Recognition of a NIPSNAP Domain by an Antibody Fv

A surface that mixes oily and charged side chains poses a double problem: a partner must cover the nonpolar groups without stranding the charges away from water. The site considered here, on a NIPSNAP domain-containing protein from Gammaproteobacteria, was of this kind, with methionine, phenylalanine and isoleucine lying among lysine, arginine and aspartate. All structures and binding effects described are model predictions, not experimental findings.

Target sequence: MKQLRIYTLKDKNTAETYFHHHWPKHLISLPKFGIFINNVYLGTDDQASQVIAIVTLPDGCDPHALNQEYMRSEEFKADMEGFDISGIIRVEEISLETTLF

Starting Fv: VH: EVQLVESGGGLVQPGGSLRLSCAASGFEFFFANLHWVRQSPGKGLEWVARIEIFGEKTRYADSVKGRFTISADTSKNTAYLQMNSLRAEDTAIYYCSRFVGGPDGDFNYWGQGTLVTVSS VL: DIQMTQSPILLSASVGDRVTITCRASQDIDDDLAWYQQRTNGSPRLLIYSADDLVSGVPSRFSGSRSGTDFTLTISSLQPEDEADYYCQQEYSEVYTFGAGTKVEIK

Co-folded model of the target and the binder:
């Protein structure tokens, strides 16, 4: 099952830090939870404070429960070392049914 | 939209206890730092307590240390202030707040407040 | 704890006047100072963050400045809706402190 994730950061500089310095660490940690990363994008213009990811979750999972397990994990804590986590203002998770092609 | 809604205020005798609640919505609760700030009648704002929800790290003003406990329940997106051994000087409006500086101010939020009266 | 000494306690001024409120920190707090407005029966509203950065939607007549440990909120031309209490707050330490407040009245 694919999921669109939209991380809204407090400002552009925080989004750039999260995208460039912390998201590469998630590329290693997320698969340990069965989460495949399809792509990660940094927003531009009016969305410059956003990081957008497309991921694939294990079949039959509860997406919210899995994300809570990941965010409470030592892997996620290590990924976020040195980052002011209160700068993540909102996380939107949009479940995707199917693709056009 | 961000909302912080305080509740649990009321009249209590000195030495008594109350628990305040702060129901939060519209932001990522698990990543937030939340605060309790109080305002006595005719007085200014006084910071009371802070919780960093992600790390479960708490801080208290000296005036309440040992008597008040801030906590959070991430399953309910709710923060609490447990107030024990209440004194007359604890009489105030108690605000729940999120302090995040930024260009659009949408990240600095205050609830409406809940009144606590400590009186014989 | 970092003490924030705010002055004046009460300020009476006319519409159109330039109003200045000062706040002194008991130690260096870098630029980690905020200014809040609180109207009668309202919750506090952030005006200035990081000492001199104006929040979006706050009128441009409000400005902040820093000189060492001295911080200033200025209202360049006082308006009737600016009648309120004003507070500084340091965000430098984990024990956040407010100034005692300044009541601004229209005379």
């Amino acid at each position: 099952m694919k999921q669109l994730r939209i991380y809204t950061l407090k400002d552009k500089n925080t989004a750039e830090t999260y995208f460039h310095h912390h998201w590469p660490k998630h590329l290693i940690s997320l698969p340990k939870f069965g989460i495949f990363i399809n792509n990660v994008y940094l927003g531009t213009d009016d969305q410059a404070s956003q990081v957008i990811a497309i991921v694939t979750l294990p079949d039959g999972c509860d997406p919210h429960a899995l994300n809570q397990e990941y965010m409470r994990s030592e892997e996620f804590k290590a990924d976020m070392e040195g980052f002011d986590i209160s700068g993540i203002i909102r996380v939107e998770e949009i479940s995707l049914e199917t693709t056009l092609f | 939209e961000v909302q912080l809604v305080e509740s649990g205020g009321g009249l209590v005798q000195p030495g008594g206890s109350l628990r305040l609640s702060c129901a939060a919505s519209g932001f990522e609760f698990f990543f937030a730092n939340l605060h309790w700030v109080r305002q006595s009648p005719g007085k200014g704002l006084e910071w009371v307590a802070r919780i960093e929800i992600f790390g479960e790290k708490t801080r208290y003003a000296d005036s309440v240390k040992g008597r008040f406990t801030i906590s959070a329940d991430t399953s309910k997106n709710t923060a609490y202030l447990q107030m024990n051994s209440l004194r007359a000087e604890d009489t105030a409006i108690y605000y729940c707040s999120r302090f995040v500086g930024g260009p659009d101010g949408d990240f600095n939020y205050w609830g409406q407040g809940t009144l606590v009266t400590v009186s014989s | 704890d970092i003490q924030m000494t705010q002055s004046p306690i009460l300020l009476s001024a006319s519409v159109g006047d330039r109003v200045t409120i000062t706040c002194r920190a008991s130690q260096d707090i870098d630029d980690d100072l905020a200014w809040y407005q609180q109207r009668t029966n309202g919750s506090p509203r952030l005006l200035i963050y990081s000492a001199d950065d104006l929040v979006s939607g706050v009128p441009s007549r409000f400005s902040g400045s820093r000189s060492g440990t001295d911080f200033t909120l200025t209202i360049s031309s006082l308006q009737p809706e600016d009648e309120a209490d004003y507070y500084c707050q340091q965000e430098y330490s984990e024990v956040y402190t407010f100034g005692a407040g300044t009541k601004v009245e229209i005379k």

Residues are numbered sequentially along each chain. Antibody residues are marked heavy or light, and all others belong to the target. At the outset, heavy F30, F31 and F54 lay against a largely helical patch comprising M71, R72, F76, K77, I85 and I88, while the heavy CDR3 loop reached K10 and I89. Each candidate was made from, and compared with, the best design so far, called the working design.

The first candidate, light D32E + light Y92G, was predicted to boost binding and became the working design. One mutation lengthened an acidic side chain in CDR1, and the other removed a ring from CDR3. Neither position touched the target steadily before or after, so the contacts did not explain the gain, and neither mutation could be credited alone.

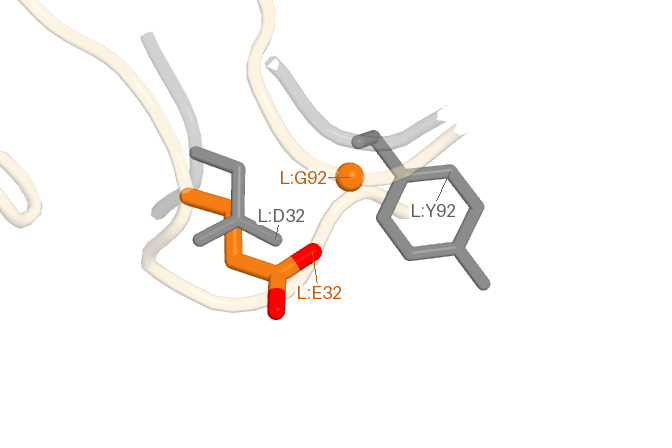
Light D32E + light Y92G, with old side chains gray and new ones orange; target residues, blue in these close-ups, are too distant to appear. These views use one predicted model apiece and draw its polar contacts as dashes; the discussion ignores those that don't recur across predictions.

Heavy N33H + heavy F107E was expected to hurt considerably. Heavy N33 had grazed S86, and heavy F107 had rested against K10 and I89, but the mutant could not be placed reliably on the target. A carboxylate beside nonpolar I89 may have been costly, although the paired mutations left the cause open.

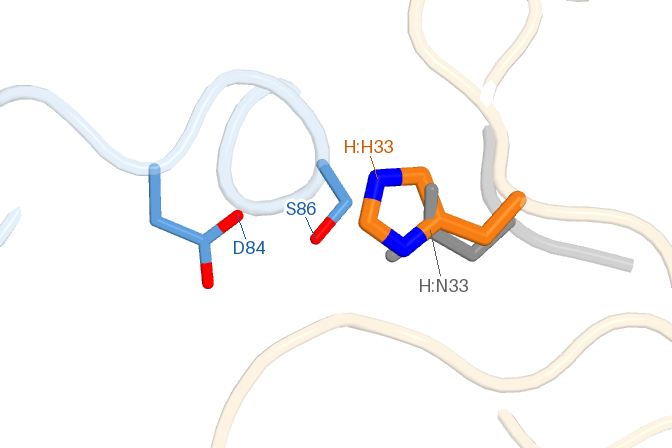
Heavy N33H beside target D84 and S86.

For heavy F27G, the predicted effect was strongly negative. The ring had made only marginal contact with I89, yet without it no dependable binding geometry emerged. It probably supported the CDR1 loop that presented heavy F30 and F31, something a flexible glycine would do poorly.

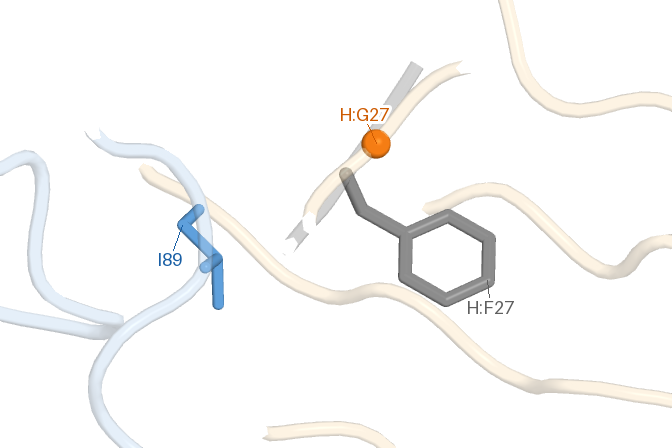
Heavy F27G near target I89.

Heavy P103S was predicted to destabilize the complex. Proline and serine both just brushed K10, but heavy F107 lost its contact with that lysine. Proline restricts the backbone, so its removal may have loosened CDR3.

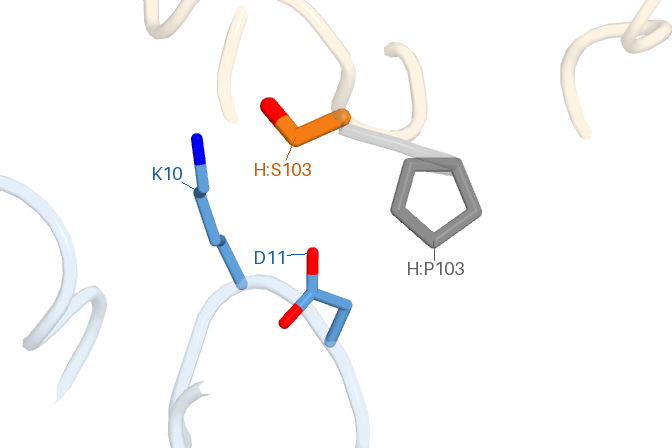
Heavy P103S with target K10 and D11.

Heavy F107S left predicted binding essentially unchanged and was not adopted. Serine still met I89 but no longer reached K10, while heavy D104 gained contact with I89 and a salt bridge to R90. These new interactions may have compensated for the missing ring.

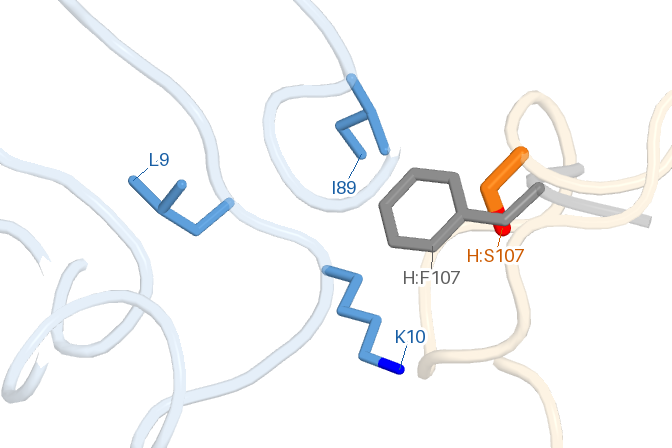
Heavy F107S with target L9, K10 and I89.

Heavy R98L was predicted to diminish binding sharply. The arginine, at the base of CDR3, had only skimmed I88 and I89, and with leucine the binding arrangement became uncertain. Such light contact hardly accounted for the loss, suggesting a role in organizing the loop.

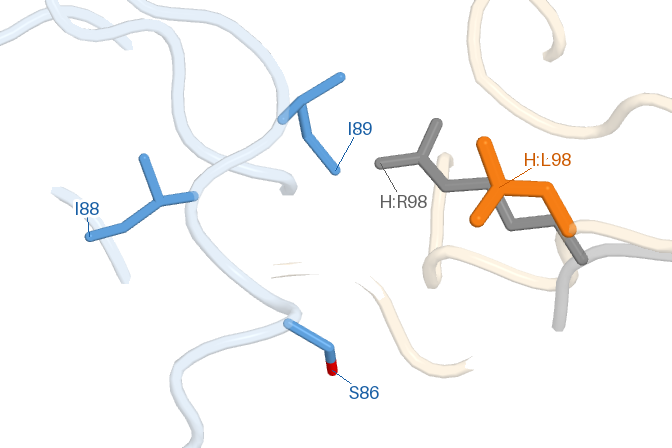
Heavy R98L with target S86, I88 and I89.

Heavy F30G + heavy F54Q was expected to hurt badly. Heavy F30 had covered M71 and R72, and heavy F54 had covered F76, K77 and I85. With both rings gone, the model found no convincing way to seat the antibody. Loss of buried nonpolar surface was the likely cause, though it could not be divided between the mutations.

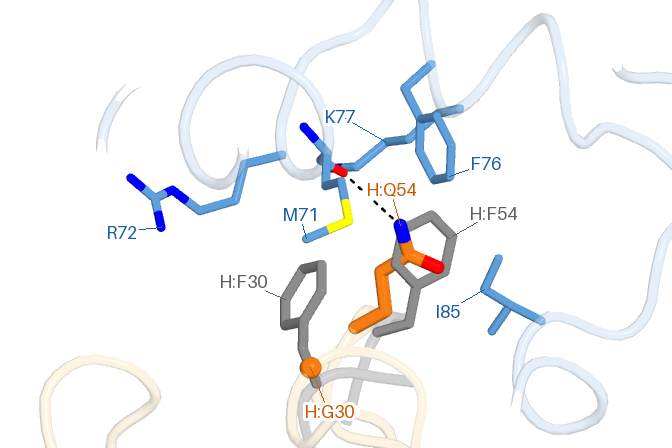
Heavy F30G + heavy F54Q with target M71, R72, F76, K77 and I85.

With heavy G101D, the predicted effect was positive, and the mutation entered the working design. Both glycine and aspartate made a hydrogen bond to K10 through their backbone. No salt bridge appeared, but aspartate may have offered a general attraction to the lysine or made the loop less flexible.

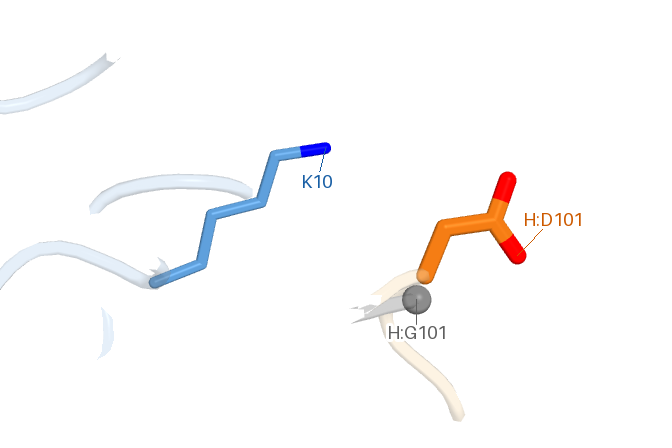
Heavy G101D beside target K10.

Heavy G55E was predicted to stabilize the complex and was also carried forward. Glycine had made no lasting contact, whereas glutamate lightly touched I85. Meanwhile, heavy E28 lost contact with V91, and framework residue heavy T74 lost its hydrogen bond to R72. This exchange did not readily explain the gain, but it suggested that those interactions were dispensable.

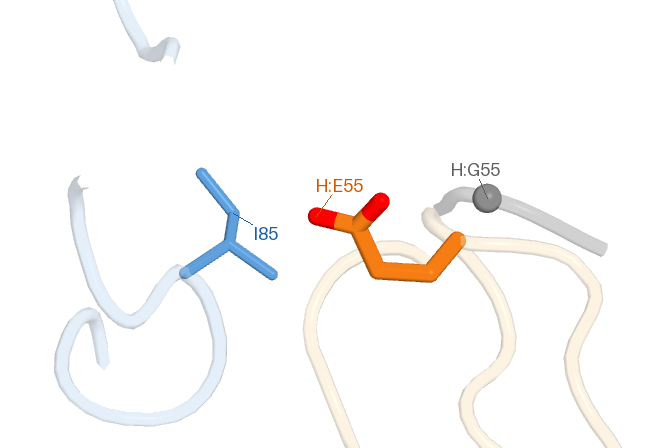
Heavy G55E beside target I85.

Heavy R98L, tried again on the updated working design, was expected to hurt. Arginine had lain at the fringe of S86, I88 and I89, and leucine made no persistent target contact. Hydrogen bonds from heavy T74 to R72 and from the heavy D101 backbone to K10 were gained without offsetting the change. On both backgrounds, the long, charged side chain seemed to matter more than its contacts implied.

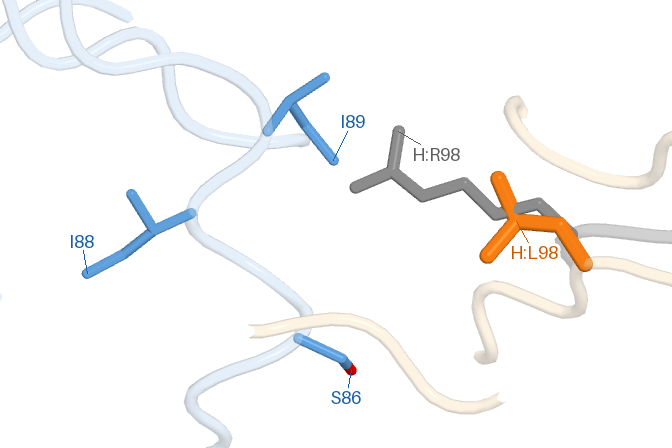
Heavy R98L on the updated design, with target S86, I88 and I89.

For heavy F31W, the model predicted a severe destabilization of the complex. Phenylalanine had nestled among M71, F76, I85 and I88, while tryptophan yielded no trustworthy placement. The larger indole was probably too bulky for this hydrophobic pocket.

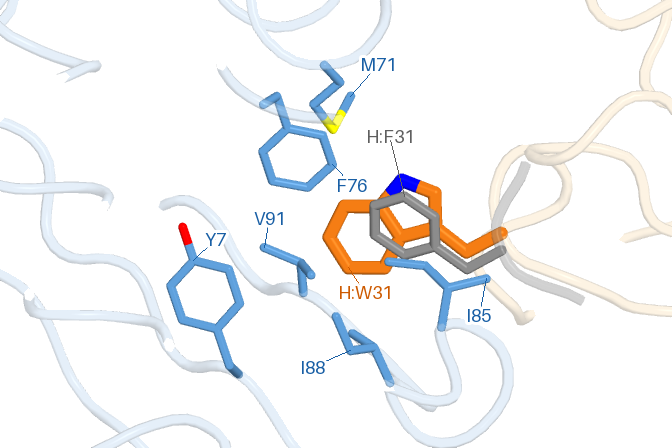
Heavy F31W with target Y7, M71, F76, I85, I88 and V91.

Heavy F54L was predicted to diminish binding greatly. Leucine kept the contact with I85 but gave up F76 and K77, and hydrogen bonds gained by heavy T74 and D101 did not compensate. A flat ring can lie against both an aromatic neighbor and the hydrocarbon stem of a lysine, and the shorter, branched leucine apparently could not span them.

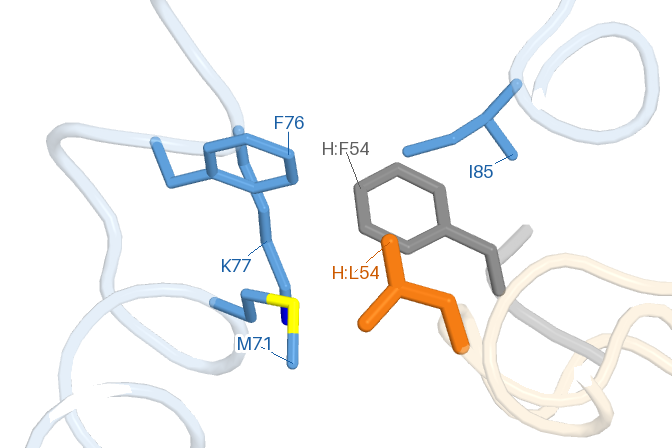
Heavy F54L with target M71, F76, K77 and I85.

The predicted effect of heavy N33P + heavy V100F was markedly negative. Proline met S86 more closely than asparagine had, and phenylalanine lay against S86 and I89 where valine had met K10 and I89. Heavy E28 and T74 also regained their contacts with V91 and R72. Backbone strain from proline, crowding by the ring or loss of the K10 contact could each have contributed.

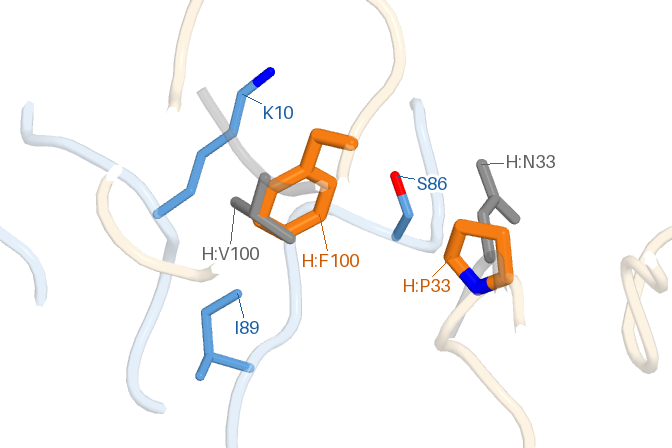
Heavy N33P + heavy V100F with target K10, S86 and I89.

Heavy F31S was expected to hurt substantially. Serine retained contact with I85 and hydrogen-bonded to the backbone of I88, its own backbone bonded to that of S86, and heavy D101 bonded to K10. However, M71 and F76 were no longer contacted from this position. The polar interactions seemed a poor substitute for filling the pocket.

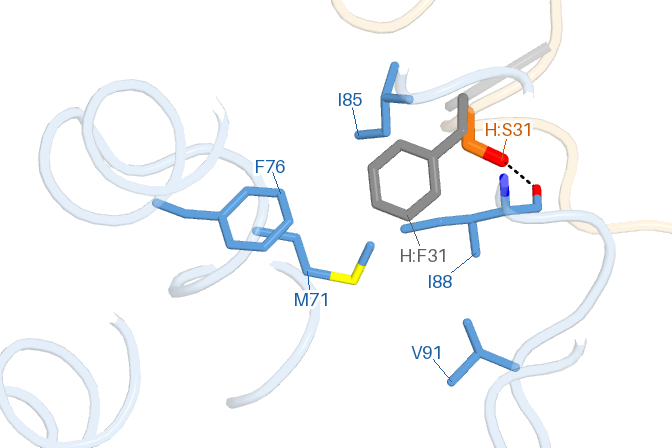
Heavy F31S with target M71, F76, I85, I88 and V91.

Heavy N33H on its own was predicted to be roughly neutral, and the working design stayed as it was. Histidine made fuller contact with S86, but heavy E55 came close to the like-charged D84, possibly canceling any benefit. This tolerance cast suspicion on heavy F107E in the earlier pair, although the background had since changed.

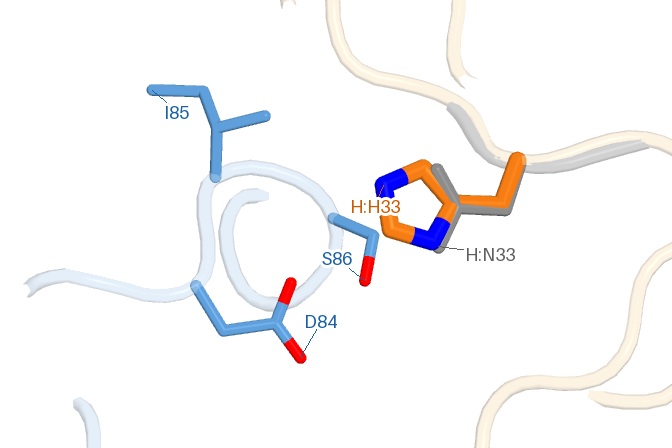
Heavy N33H with target D84, I85 and S86.

Heavy F27Y was predicted to destabilize the complex severely. Tyrosine lay against V91, whereas phenylalanine had grazed I89. Heavy T74 gained a hydrogen bond to R72 and heavy R98 one to the backbone of I88, but the main-chain hydrogen bond between heavy E28 and I89 disappeared. The added hydroxyl may have displaced CDR1, consistent with a role for phenylalanine in positioning that loop.

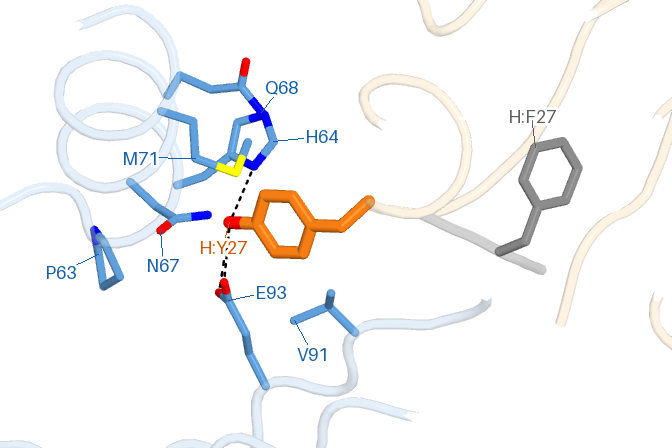
Heavy F27Y, with the old binder laid onto the new pose, near target P63, H64, N67, Q68, M71, V91 and E93.

Heavy F31L had a large negative predicted effect. Leucine reached I85 and I88 but not M71 or F76, and new contacts from heavy E28 to R90 and V91 did not make up the difference. Together with tryptophan and serine, it suggested that the pocket selected for the size and shape of phenylalanine, beyond hydrophobicity alone.

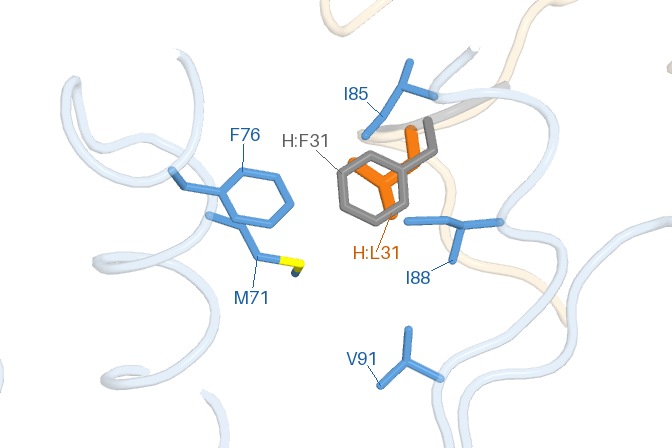
Heavy F31L with target M71, F76, I85, I88 and V91.

Heavy F30I was predicted to diminish binding steeply. Both side chains lay against R72, and the mutant even gained contact from heavy E28 to V91 and hydrogen bonds from heavy E28 to Q68 and the heavy T74 backbone to R72. The contacts thus offered little explanation. An aromatic face can attract the guanidinium group of arginine, however, an interaction unavailable to isoleucine or glycine.

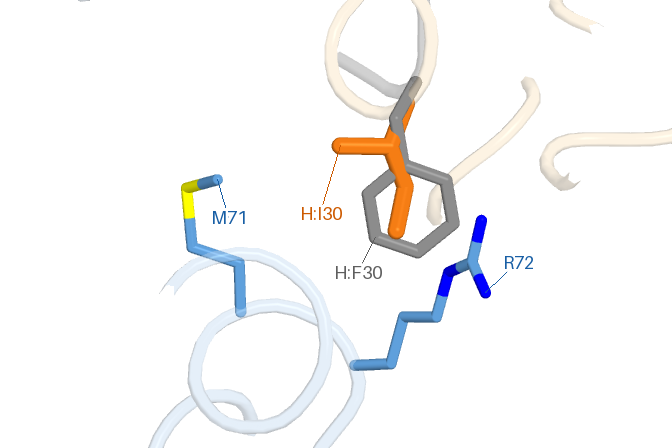
Heavy F30I with target M71 and R72.

The best design overall carried light D32E + light Y92G + heavy G101D + heavy G55E. It was predicted to bind far better than the starting Fv, with moderate confidence in the modelled interface.

Final Fv: VH: EVQLVESGGGLVQPGGSLRLSCAASGFEFFFANLHWVRQSPGKGLEWVARIEIFEEKTRYADSVKGRFTISADTSKNTAYLQMNSLRAEDTAIYYCSRFVDGPDGDFNYWGQGTLVTVSS VL: DIQMTQSPILLSASVGDRVTITCRASQDIDDELAWYQQRTNGSPRLLIYSADDLVSGVPSRFSGSRSGTDFTLTISSLQPEDEADYYCQQEGSEVYTFGAGTKVEIK

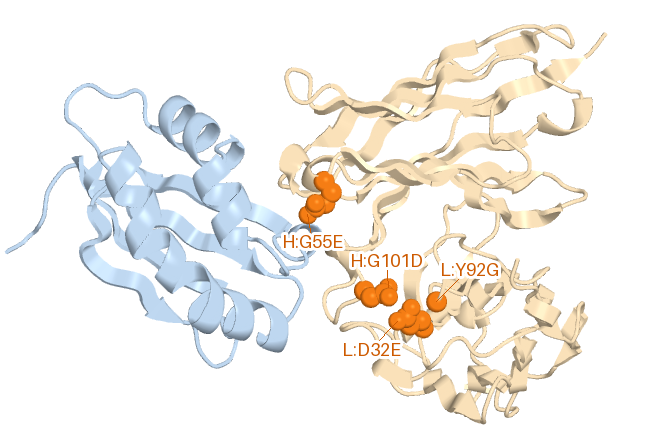
The final complex, with the target pale blue, the antibody pale orange and side chains that differ from the start shown as orange spheres.

For this target, the predictions favored an aromatic core on the heavy chain: F31 in the pocket of M71, F76, I85 and I88, F54 across F76, K77 and I85, and F30 against R72. Heavy F27 and R98 appeared to support that interface, and the heavy E28 backbone paired with I89. In CDR3, heavy V100 and F107 met K10 and I89, with serine tolerated at heavy 107, while heavy P103 met D11. The gains came at the periphery, from acidic residues at heavy 55 and 101 and from the paired light mutations. The predictions argued against resizing or replacing the core phenylalanines, altering heavy F27, R98 or P103, and trading a close nonpolar fit for extra hydrogen bonds.